A minibinder against the damage-inducible protein DinB

A histidine, paired with another one helical turn away and close to a glutamate, was the most distinctive residue of the site studied here. The target was the damage-inducible protein DinB from the Terrabacteria group, and the sequence used may be one domain of it. The binder was a 64-residue minibinder with three helices. All structures and outcomes were computed, so any change in binding is a prediction and not a measurement.

Target sequence: MTSEMAGFTPAYFYDYLVKSRAKLLDWVRPLTLDQYTKEFPFGRKSLRATLVEIPMSEWSYIRRMREEPTGLKSQEDHPFWQYYKTDFAPLEAAWRELAEDTRRTLRRISDWSKPVEYLPNPKVRVRTITGGIAGQLLFHEIHHRAQAMAMLRLLGVPAENLDYSILMVERIQLPV

Starting binder sequence: MNFEDSEYLTDEQLAAFRRLKEIFDAGDKYSSEDANEAAGALAGPDLDFDLVDEAFDYLERQRQ

Predicted complex (target, then binder):
């Protein structure tokens, strides 16, 4: 029998991602379109592009975990591609629906060491395991979240620390 | 990866990377929309977004 520690499963880590994402998106929601689309000389160059890329990849990762073809012929066919040209609200709504699909995927998988292969192009074969794709999903969002938080701070939004050690722990104030 | 001449990239991906580098280096001349288009071409028909992220990280390192 495989023993799991609380907070060390892909589903539990995704709960942390959703909790931290909710705070990030609360900071984004009141922004004007001009702020949401402002160009910066780093990363994906705008808050919009940074935030759209995260669920675009998440959509693909959960299909790779399920070993399902994406069915896409180009990036323009990706369901999230359209949000590179919209305001924030449609992206947030679509991401909420995707998050439910991600949760269902993570709860159904029982063998995280199962080998997975795919060909990202005709010259390359990738070999990994299902748990590795789940790990990539986690780290990818945290990476781009940090870029988005940097942009928020440059826009004057006082983005708070979203670290696991802040959000997922109990901090108890001692008497002075 | 050395994106400038990698044997792991198709000719189309190498061309897409060179376009992305031009956009990245030009600063204010190009927008995130231009960058997204080049990034999509780099991702290719299998939509390798992890490769795209690696390319952006590579370009950021070259700047520093």
């Amino acid at each position: 029998m495989t023993s799991e520690m609380a907070g060390f499963t892909p589903a539990y880590f995704y709960d942390y991602l959703v909790k931290s994402r909710a705070k990030l998106l609360d900071w984004v929601r009141p922004l004007t379109l001009d702020q949401y689309t402002k160009e910066f000389p780093f990363g994906r160059k705008s808050l919009r592009a940074t935030l759209v890329e995260i669920p675009m990849s998440e959509w693909s990762y959960i299909r790779r975990m399920r070993e399902e073809p994406t069915g896409l012929k180009s990036q323009e066919d990706h369901p999230f591609w359209q949000y590179y040209k919209t305001d924030f609200a449609p992206l947030e709504a679509a991401w909420r629906e995707l998050a439910e699909d991600t949760r269902r995927t993570l709860r159904r998988i029982s063998d995280w060491s199962k080998p997975v292969e795919y060909l990202p192009n005709p010259k390359v074969r990738v070999r990994t395991i299902t748990g590795g794709i789940a790990g990539q999903l986690l780290f990818h969002e945290i990476h781009h979240r940090a870029q988005a938080m940097a942009m928020l701070r440059l826009l004057g939004v006082p983005a708070e620390n979203l670290d696991y050690s802040i959000l997922m722990v109990e901090r108890i104030q001692l008497p002075v | 990866m050395n994106f400038e001449d990698s044997e792991y990239l198709t000719d189309e991906q190498l061309a897409a990377f060179r376009r992305l580098k031009e956009i990245f280096d030009a600063g204010d001349k190009y927008s995130s929309e231009d960058a997204n288009e080049a990034a999509g071409a780099l991702a290719g028909p299998d939509l390798d977004f992890d490769l795209v992220d690696e390319a952006f990280d590579y370009l950021e390192r070259q700047r520093q």

In the starting model, the binder's third helix placed Asp53 against the target's His140 and His144, Asp50 against Tyr61, Arg64 and Gln136, and Phe49 against Met56. Its second helix faced the target's Glu39, Gln75 and Tyr84, while residues near its N-terminus met the target loop running from Asn121 to Val124. A script chose the mutations, making each in the current lead, the best design up to that point.

1. E60R scored below the starting design. Glu60, late in the binder's third helix, had rested against the target's Phe42 and hydrogen-bonded to the backbone of Gly43. With arginine there, no reliable binding pose emerged, so the new contacts could not be read. That target loop continues into Arg44 and Lys45, and may have suited an acidic side chain better than a basic one. The starting design remained the current lead.

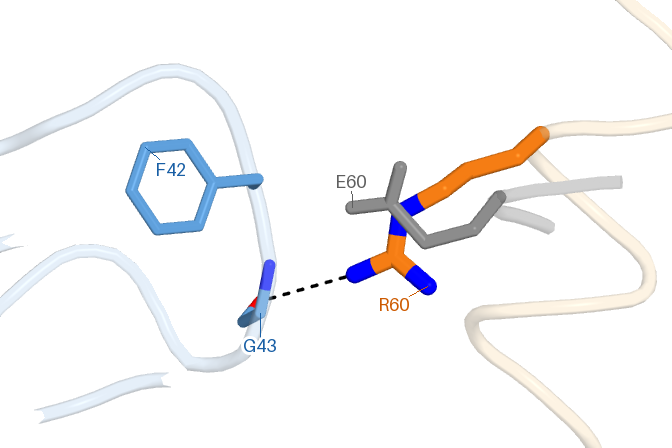
The E60R site beside the target's Phe42 and Gly43, with the old side chain in gray, the new one in orange and target residues in blue. Here and below, any dashes link polar atoms that lie close in one sampled model; the text goes by what most predictions agree on, which may be fewer bonds.

2. L47G scored far above the starting design. Leu47, in the loop between the binder's second and third helices, had lain against the target's Leu72 and Gln75. Glycine gave up that packing and made a backbone hydrogen bond to Arg64. Nearby, the binder's Gly44 gained a backbone hydrogen bond to Gln75, and Pro45 gained one to Thr70 and settled against Lys73, although the more distant Tyr30 lost its backbone bond to Lys45. Glycine can take backbone angles that other residues cannot, which probably let the loop fit the target more closely. L47G was carried forward in the new lead.

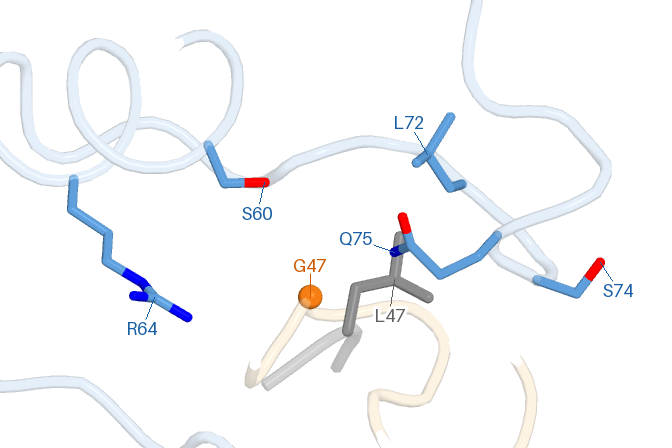
L47G shown with the target's Ser60, Arg64, Leu72, Ser74 and Gln75.

3. With E33W, the variant scored far below the current lead. Glu33, near the start of the binder's second helix, had only grazed the target's Arg48, and the tryptophan variant could not be placed on the target with confidence. So faint a contact did not explain so large a drop. The bulky indole may have lacked room, or the negative charge may have been useful near the target's basic side chains.

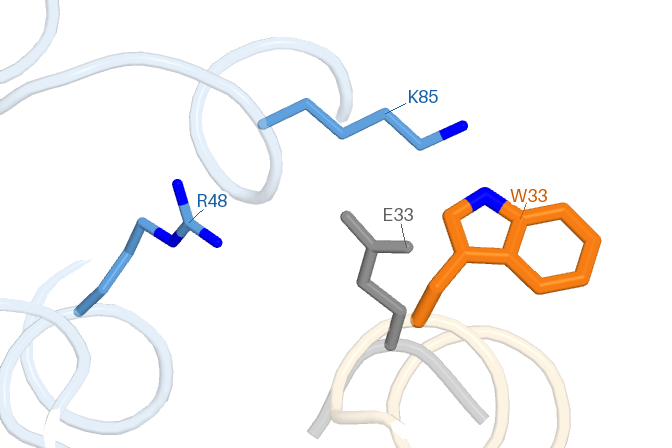
E33W, with the variant overlaid on the earlier design's pose, near the target's Arg48 and Lys85.

4. D53N scored far below the current lead. The binder's Asp53, in the middle of the third helix, had hydrogen-bonded to the target's His140 and His144 while sitting close to the like charge of the target's Glu53. The variant bound in a different pose, where Asn53 hydrogen-bonded to the backbone of Ala146 and Ala150 and leaned on Met149 and Ala150. Asparagine keeps nearly the same shape but trades a carboxylate for a neutral amide. The histidine pair therefore seemed to favor a charged acceptor, even with another acid next door.

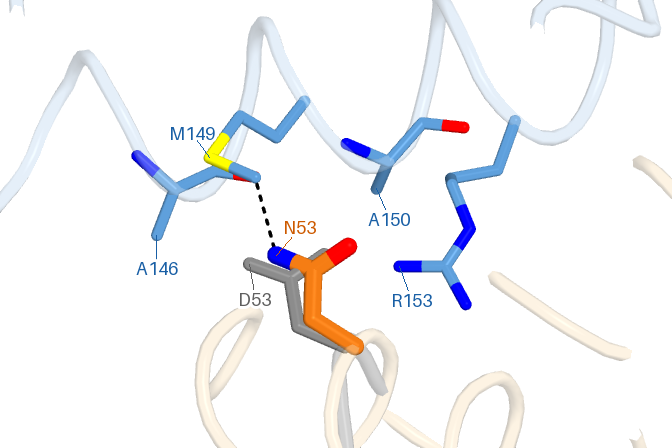
D53N, with the old binder overlaid on the new pose, among the target's Ala146, Met149, Ala150 and Arg153.

5. The Y30F variant scored about level with the current lead. Tyr30, in the loop before the binder's second helix, had just brushed the target's Glu39, and phenylalanine did the same. The mutation removed only the ring hydroxyl, which apparently contributed little to predicted binding. The lead kept its tyrosine.

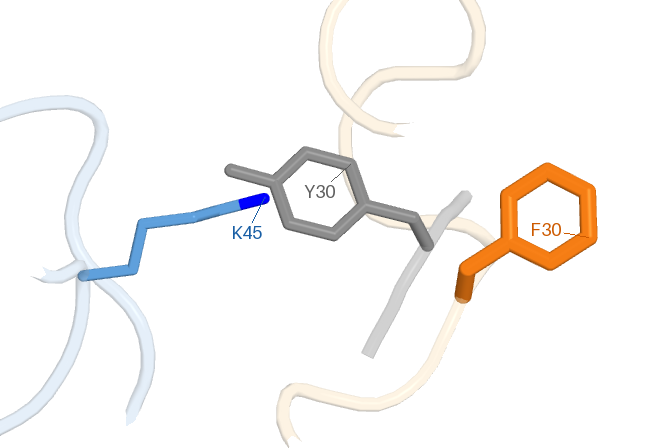
Y30F next to the target's Lys45.

6. For D50N, the result was a variant that scored far below the current lead. Asp50, early in the binder's third helix, had hydrogen-bonded to the target's Tyr61 and Gln136. With asparagine the modelled pose became too uncertain to interpret. A carboxylate accepts hydrogen bonds through both oxygens, whereas an amide replaces one with a donor and has no charge. Either difference could have mattered in this polar patch, which also lay near the target's Arg64.

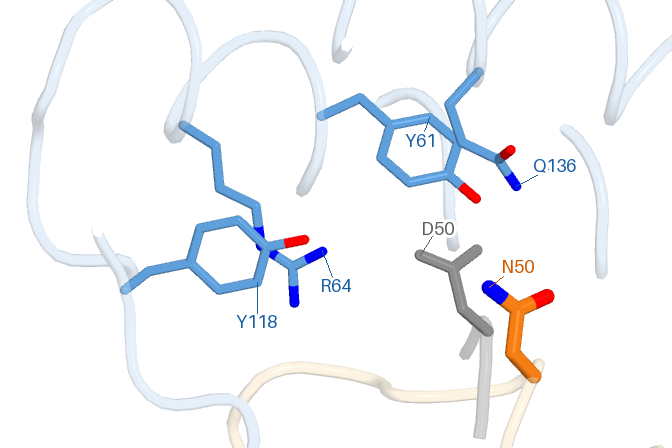
D50N shown with the target's Tyr61, Arg64, Tyr118 and Gln136.

7. N36L scored below the current lead. Asn36, on the binder's second helix, had hydrogen-bonded to the target's Arg44 while resting on Tyr84. Leucine kept Tyr84 and reached Trp81, but had no polar group to offer Arg44. Elsewhere, the binder's Tyr30 regained its backbone bond to Lys45, Glu37 came near the like-charged target Glu76, and Asp46 lost its contact with Pro120. The added aromatic contact seemingly did not repay the loss of the hydrogen bond.

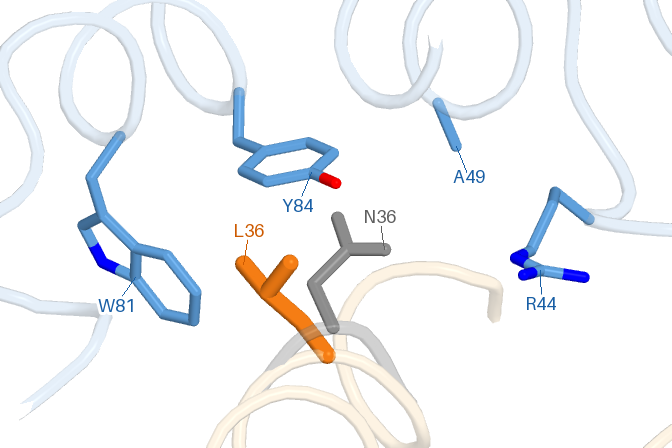
N36L among the target's Arg44, Ala49, Trp81 and Tyr84.

8. Mutation S32Y gave a variant that scored far below the current lead. Ser32, at the beginning of the binder's second helix, had hydrogen-bonded to the target's Glu39 through its backbone and its side chain. Tyrosine abandoned those bonds and lay against Arg44 and Ala49, and the binder's Asp46 came away from Pro120. The large ring probably disturbed the seating of the helix without supplying a polar interaction in return.

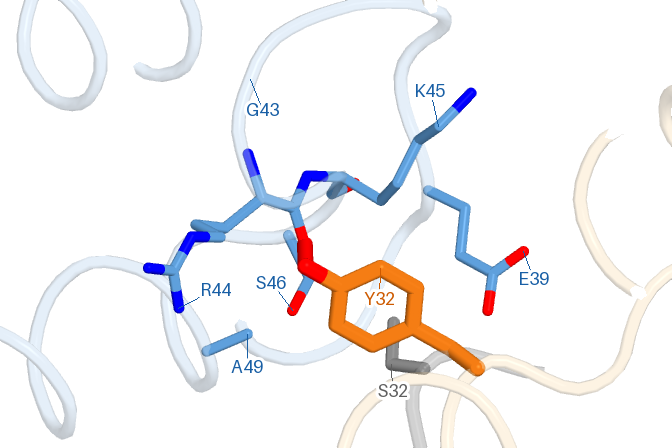
S32Y with the target's Glu39, Gly43, Arg44, Lys45, Ser46 and Ala49.

9. E60K scored far below the current lead. Where the binder's Glu60 had touched the target's Phe42 and bonded to the Gly43 backbone, lysine made no lasting contact. The binder's Phe49 also lost its packing against Ser57, and a restored backbone bond from Tyr30 to Lys45 was not enough to compensate. Together with E60R, this suggested that a positive charge was poorly suited to the edge of this basic target loop.

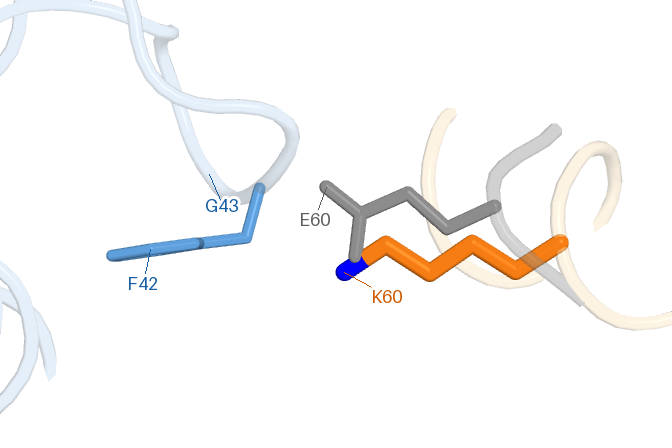
E60K beside the target's Phe42 and Gly43.

10. The A43G variant scored far below the current lead. Ala43, at the end of the binder's second helix, had made only glancing contact with the target's Gln75, and so did glycine. The other change was that the binder's Asp46 no longer packed against Pro120. These contacts hardly accounted for the size of the drop. Alanine favors a helix much more than glycine does, so the mutation may have loosened the helix end and the loop after it.

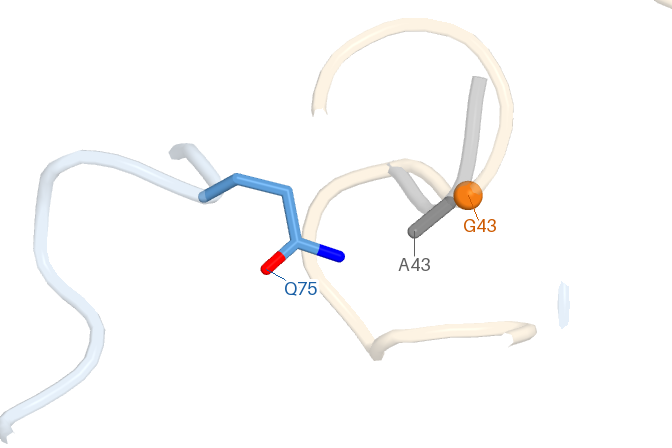
A43G near the target's Gln75.

11. R63M scored much the same as the current lead and was not retained. Neither arginine nor methionine at this position, near the C-terminal end of the binder's third helix, held a persistent contact with the target. The position appeared to lie outside the working interface, where removing a charge made little difference.

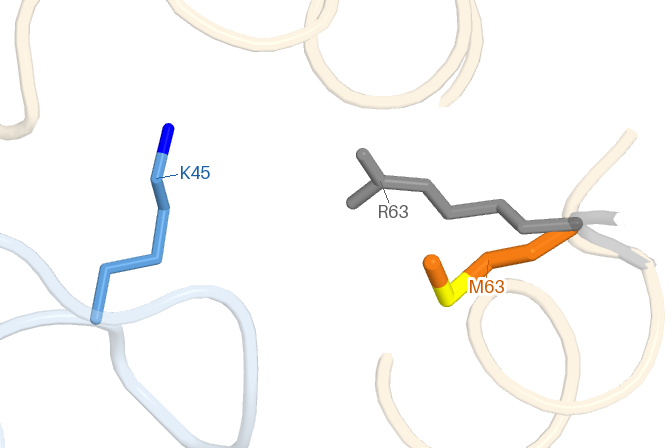
R63M shown with the target's Lys45.

12. S32E scored above the current lead. The binder's Ser32 had hydrogen-bonded to the target's Glu39, whereas glutamate hydrogen-bonded to Ser46 and formed a salt bridge with Arg48. Around it, the binder's Glu33 gained a salt bridge with Lys85 and Tyr30 packed against Glu39. On the other side of the balance, the binder's Glu37 approached the like-charged Glu76, and Glu60 lost its bond to the Gly43 backbone. Glutamate seemed to have the reach and charge to engage a basic patch that serine had left unused. This variant, L47G/S32E, became the current lead.

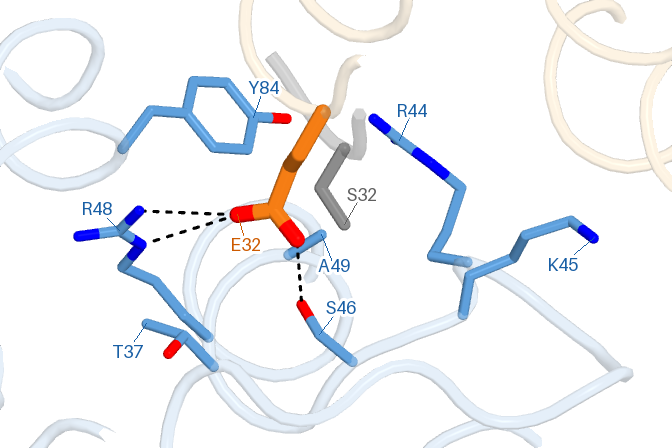
S32E among the target's Thr37, Arg44, Lys45, Ser46, Arg48, Ala49 and Tyr84.

13. With F24T, the variant scored below the current lead. Phe24, in the binder's first helix, had packed against the target's Lys45, and threonine kept no regular contact with the target. A phenyl ring can cover the long aliphatic part of a lysine, which the short, branched threonine probably could not reach. The ring may also have helped to hold the binder's own helices together.

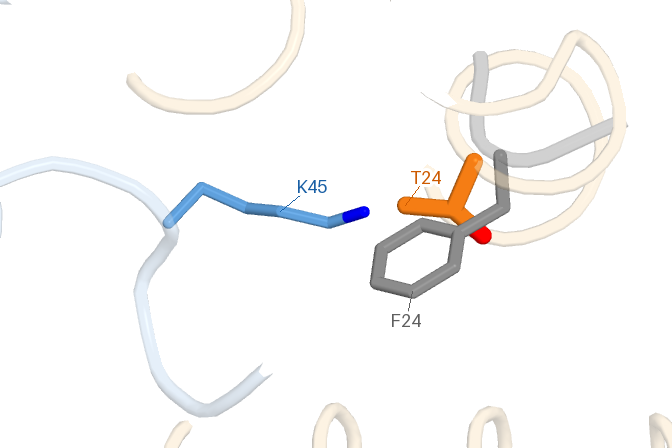
F24T beside the target's Lys45.

14. E32K scored far below the current lead. The binder's Glu32 had engaged the target's Ser46 and Arg48, but lysine instead hydrogen-bonded to the backbone of Thr37 and lay against Glu39. The binder's Glu33 lost its salt bridge to Lys85 and Asn36 lost its bond to Arg44, although Glu60 recovered its bond to Gly43. Reversing the charge near Arg48 appeared to unsettle this whole end of the helix. Of the residues tried here, the acid fared best and the small neutral serine came next.

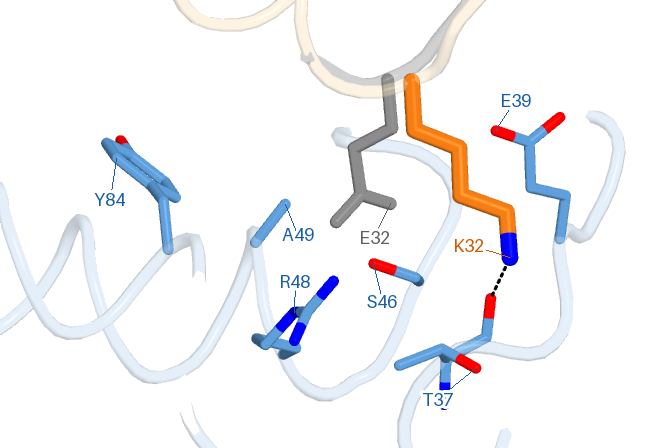
E32K with the target's Thr37, Glu39, Ser46, Arg48, Ala49 and Tyr84.

15. The N36V variant scored far below the current lead. Like leucine before it, valine packed against the target's Trp81 and Tyr84 and gave up the hydrogen bond from the binder's Asn36 to Arg44. The binder's Glu32 gained a backbone bond to Glu39 and a contact with Ala49, but also came close to the negative charge of Glu39. The binder's Phe24 and Tyr30 lost their packing on Lys45 and Glu39, respectively, while Glu37 moved away from Glu76. Both hydrophobic replacements pointed to a need for a polar partner for Arg44, and valine's poor fit to helices may have added to the cost.

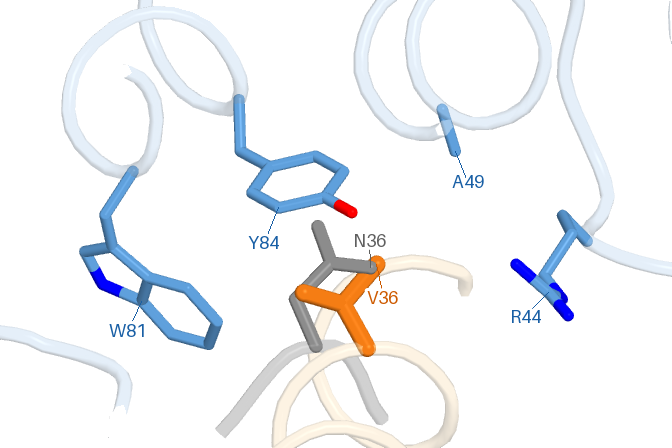
N36V among the target's Arg44, Ala49, Trp81 and Tyr84.

16. D50L scored far below the current lead. Leucine touched the target's Gln136 but could not reproduce the hydrogen bonds from the binder's Asp50 to Tyr61 and Gln136. Farther off, the binder's Asn36 lost its bond to Arg44, Tyr30 left Glu39, Glu32 drew near that acidic residue, and Glu37 withdrew from Glu76. Since an amide and a hydrocarbon of similar size both fared poorly, the carboxylate itself was probably what this position needed.

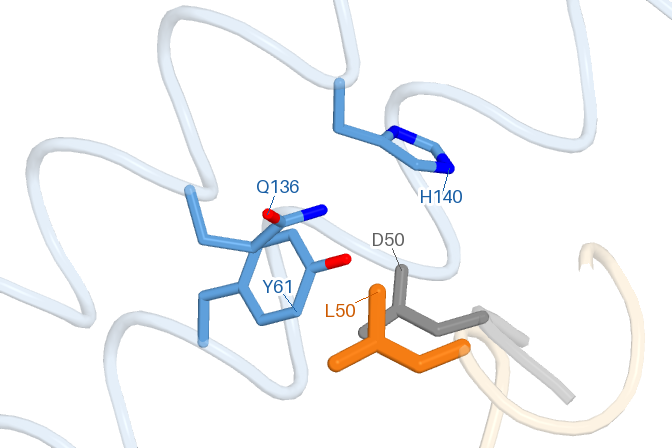
D50L shown with the target's Tyr61, Gln136 and His140.

17. D53N, now made in the L47G/S32E background, scored far below the current lead. The binder's Asp53 had still been hydrogen-bonded to the target's His140 and His144, and this time the asparagine variant gave no dependable pose. The added salt bridges on the second helix evidently could not make up for neutralizing this residue.

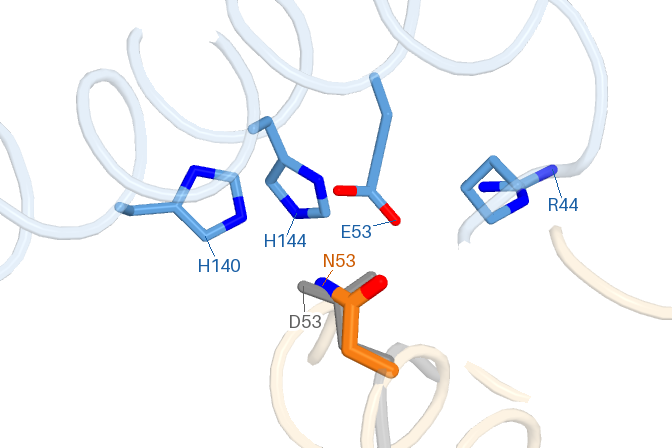
D53N, with the variant overlaid on the earlier design's pose, near the target's Arg44, Glu53, His140 and His144.

18. Mutation D53E produced a variant that scored below the current lead. The binder's aspartate had hydrogen-bonded to the target's His140 and His144, whereas the longer glutamate bonded to His143 and merely packed against His144. Keeping the charge cost less than removing it had, but the extra methylene seemed to carry the carboxylate out of register with the histidine pair.

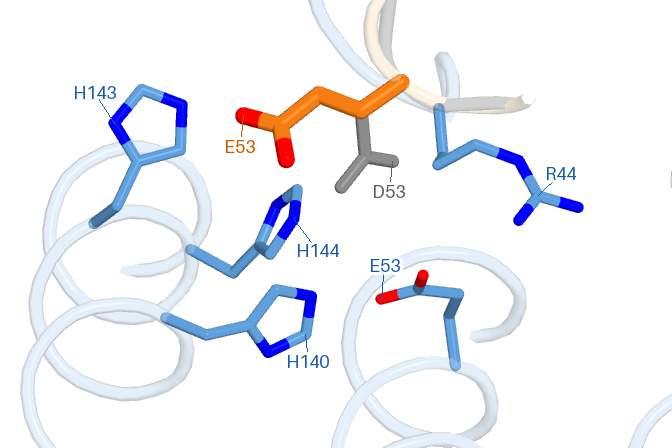
D53E with the target's Arg44, Glu53, His140, His143 and His144.

The best design overall was L47G/S32E. It scored far above the starting design, and its interface was predicted with confidence.

Final binder sequence: MNFEDSEYLTDEQLAAFRRLKEIFDAGDKYSEEDANEAAGALAGPDGDFDLVDEAFDYLERQRQ

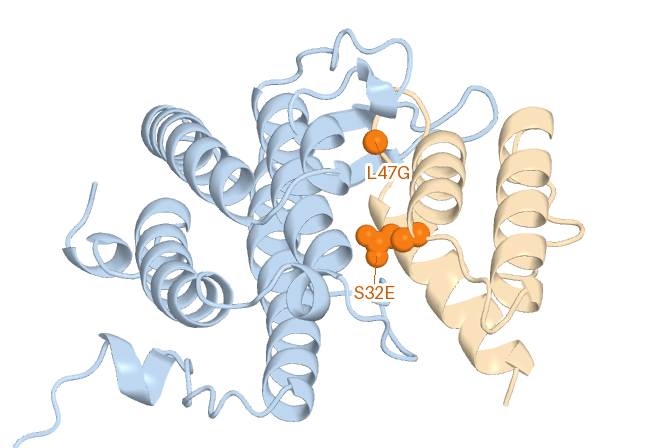
The whole final complex, with the target in pale blue, the binder in pale orange and the side chains that differ from the start as orange spheres.

The predictions favored a binder that met this target with well-placed acids and a close-fitting loop. On the third helix, that meant aspartate at position 53 for the target's His140 and His144, and aspartate at position 50 for Tyr61 and Gln136. On the second helix, it meant glutamate at position 32 for Ser46 and Arg48, glutamate at position 33 near Lys85, and asparagine at position 36 for Arg44 and Tyr84. Glycine at position 47 gave the largest gain, apparently by letting the loop backbone meet the target's Arg64, Thr70 and Gln75. Phenylalanine was preferred to threonine at position 24, against Lys45, and glutamate to basic residues at position 60, against Phe42. The binder's Phe49, Phe56 and N-terminal contacts also belonged to the modelled interface but were never varied, while positions 30 and 63 each tolerated the one mutation tried.

The predictions argued against neutralizing either aspartate, lengthening the one at position 53, or placing a positive charge at position 32 or 60. They also disfavored bulky aromatics at positions 32 and 33, hydrophobic side chains at position 36, and glycine in place of the helical Ala43.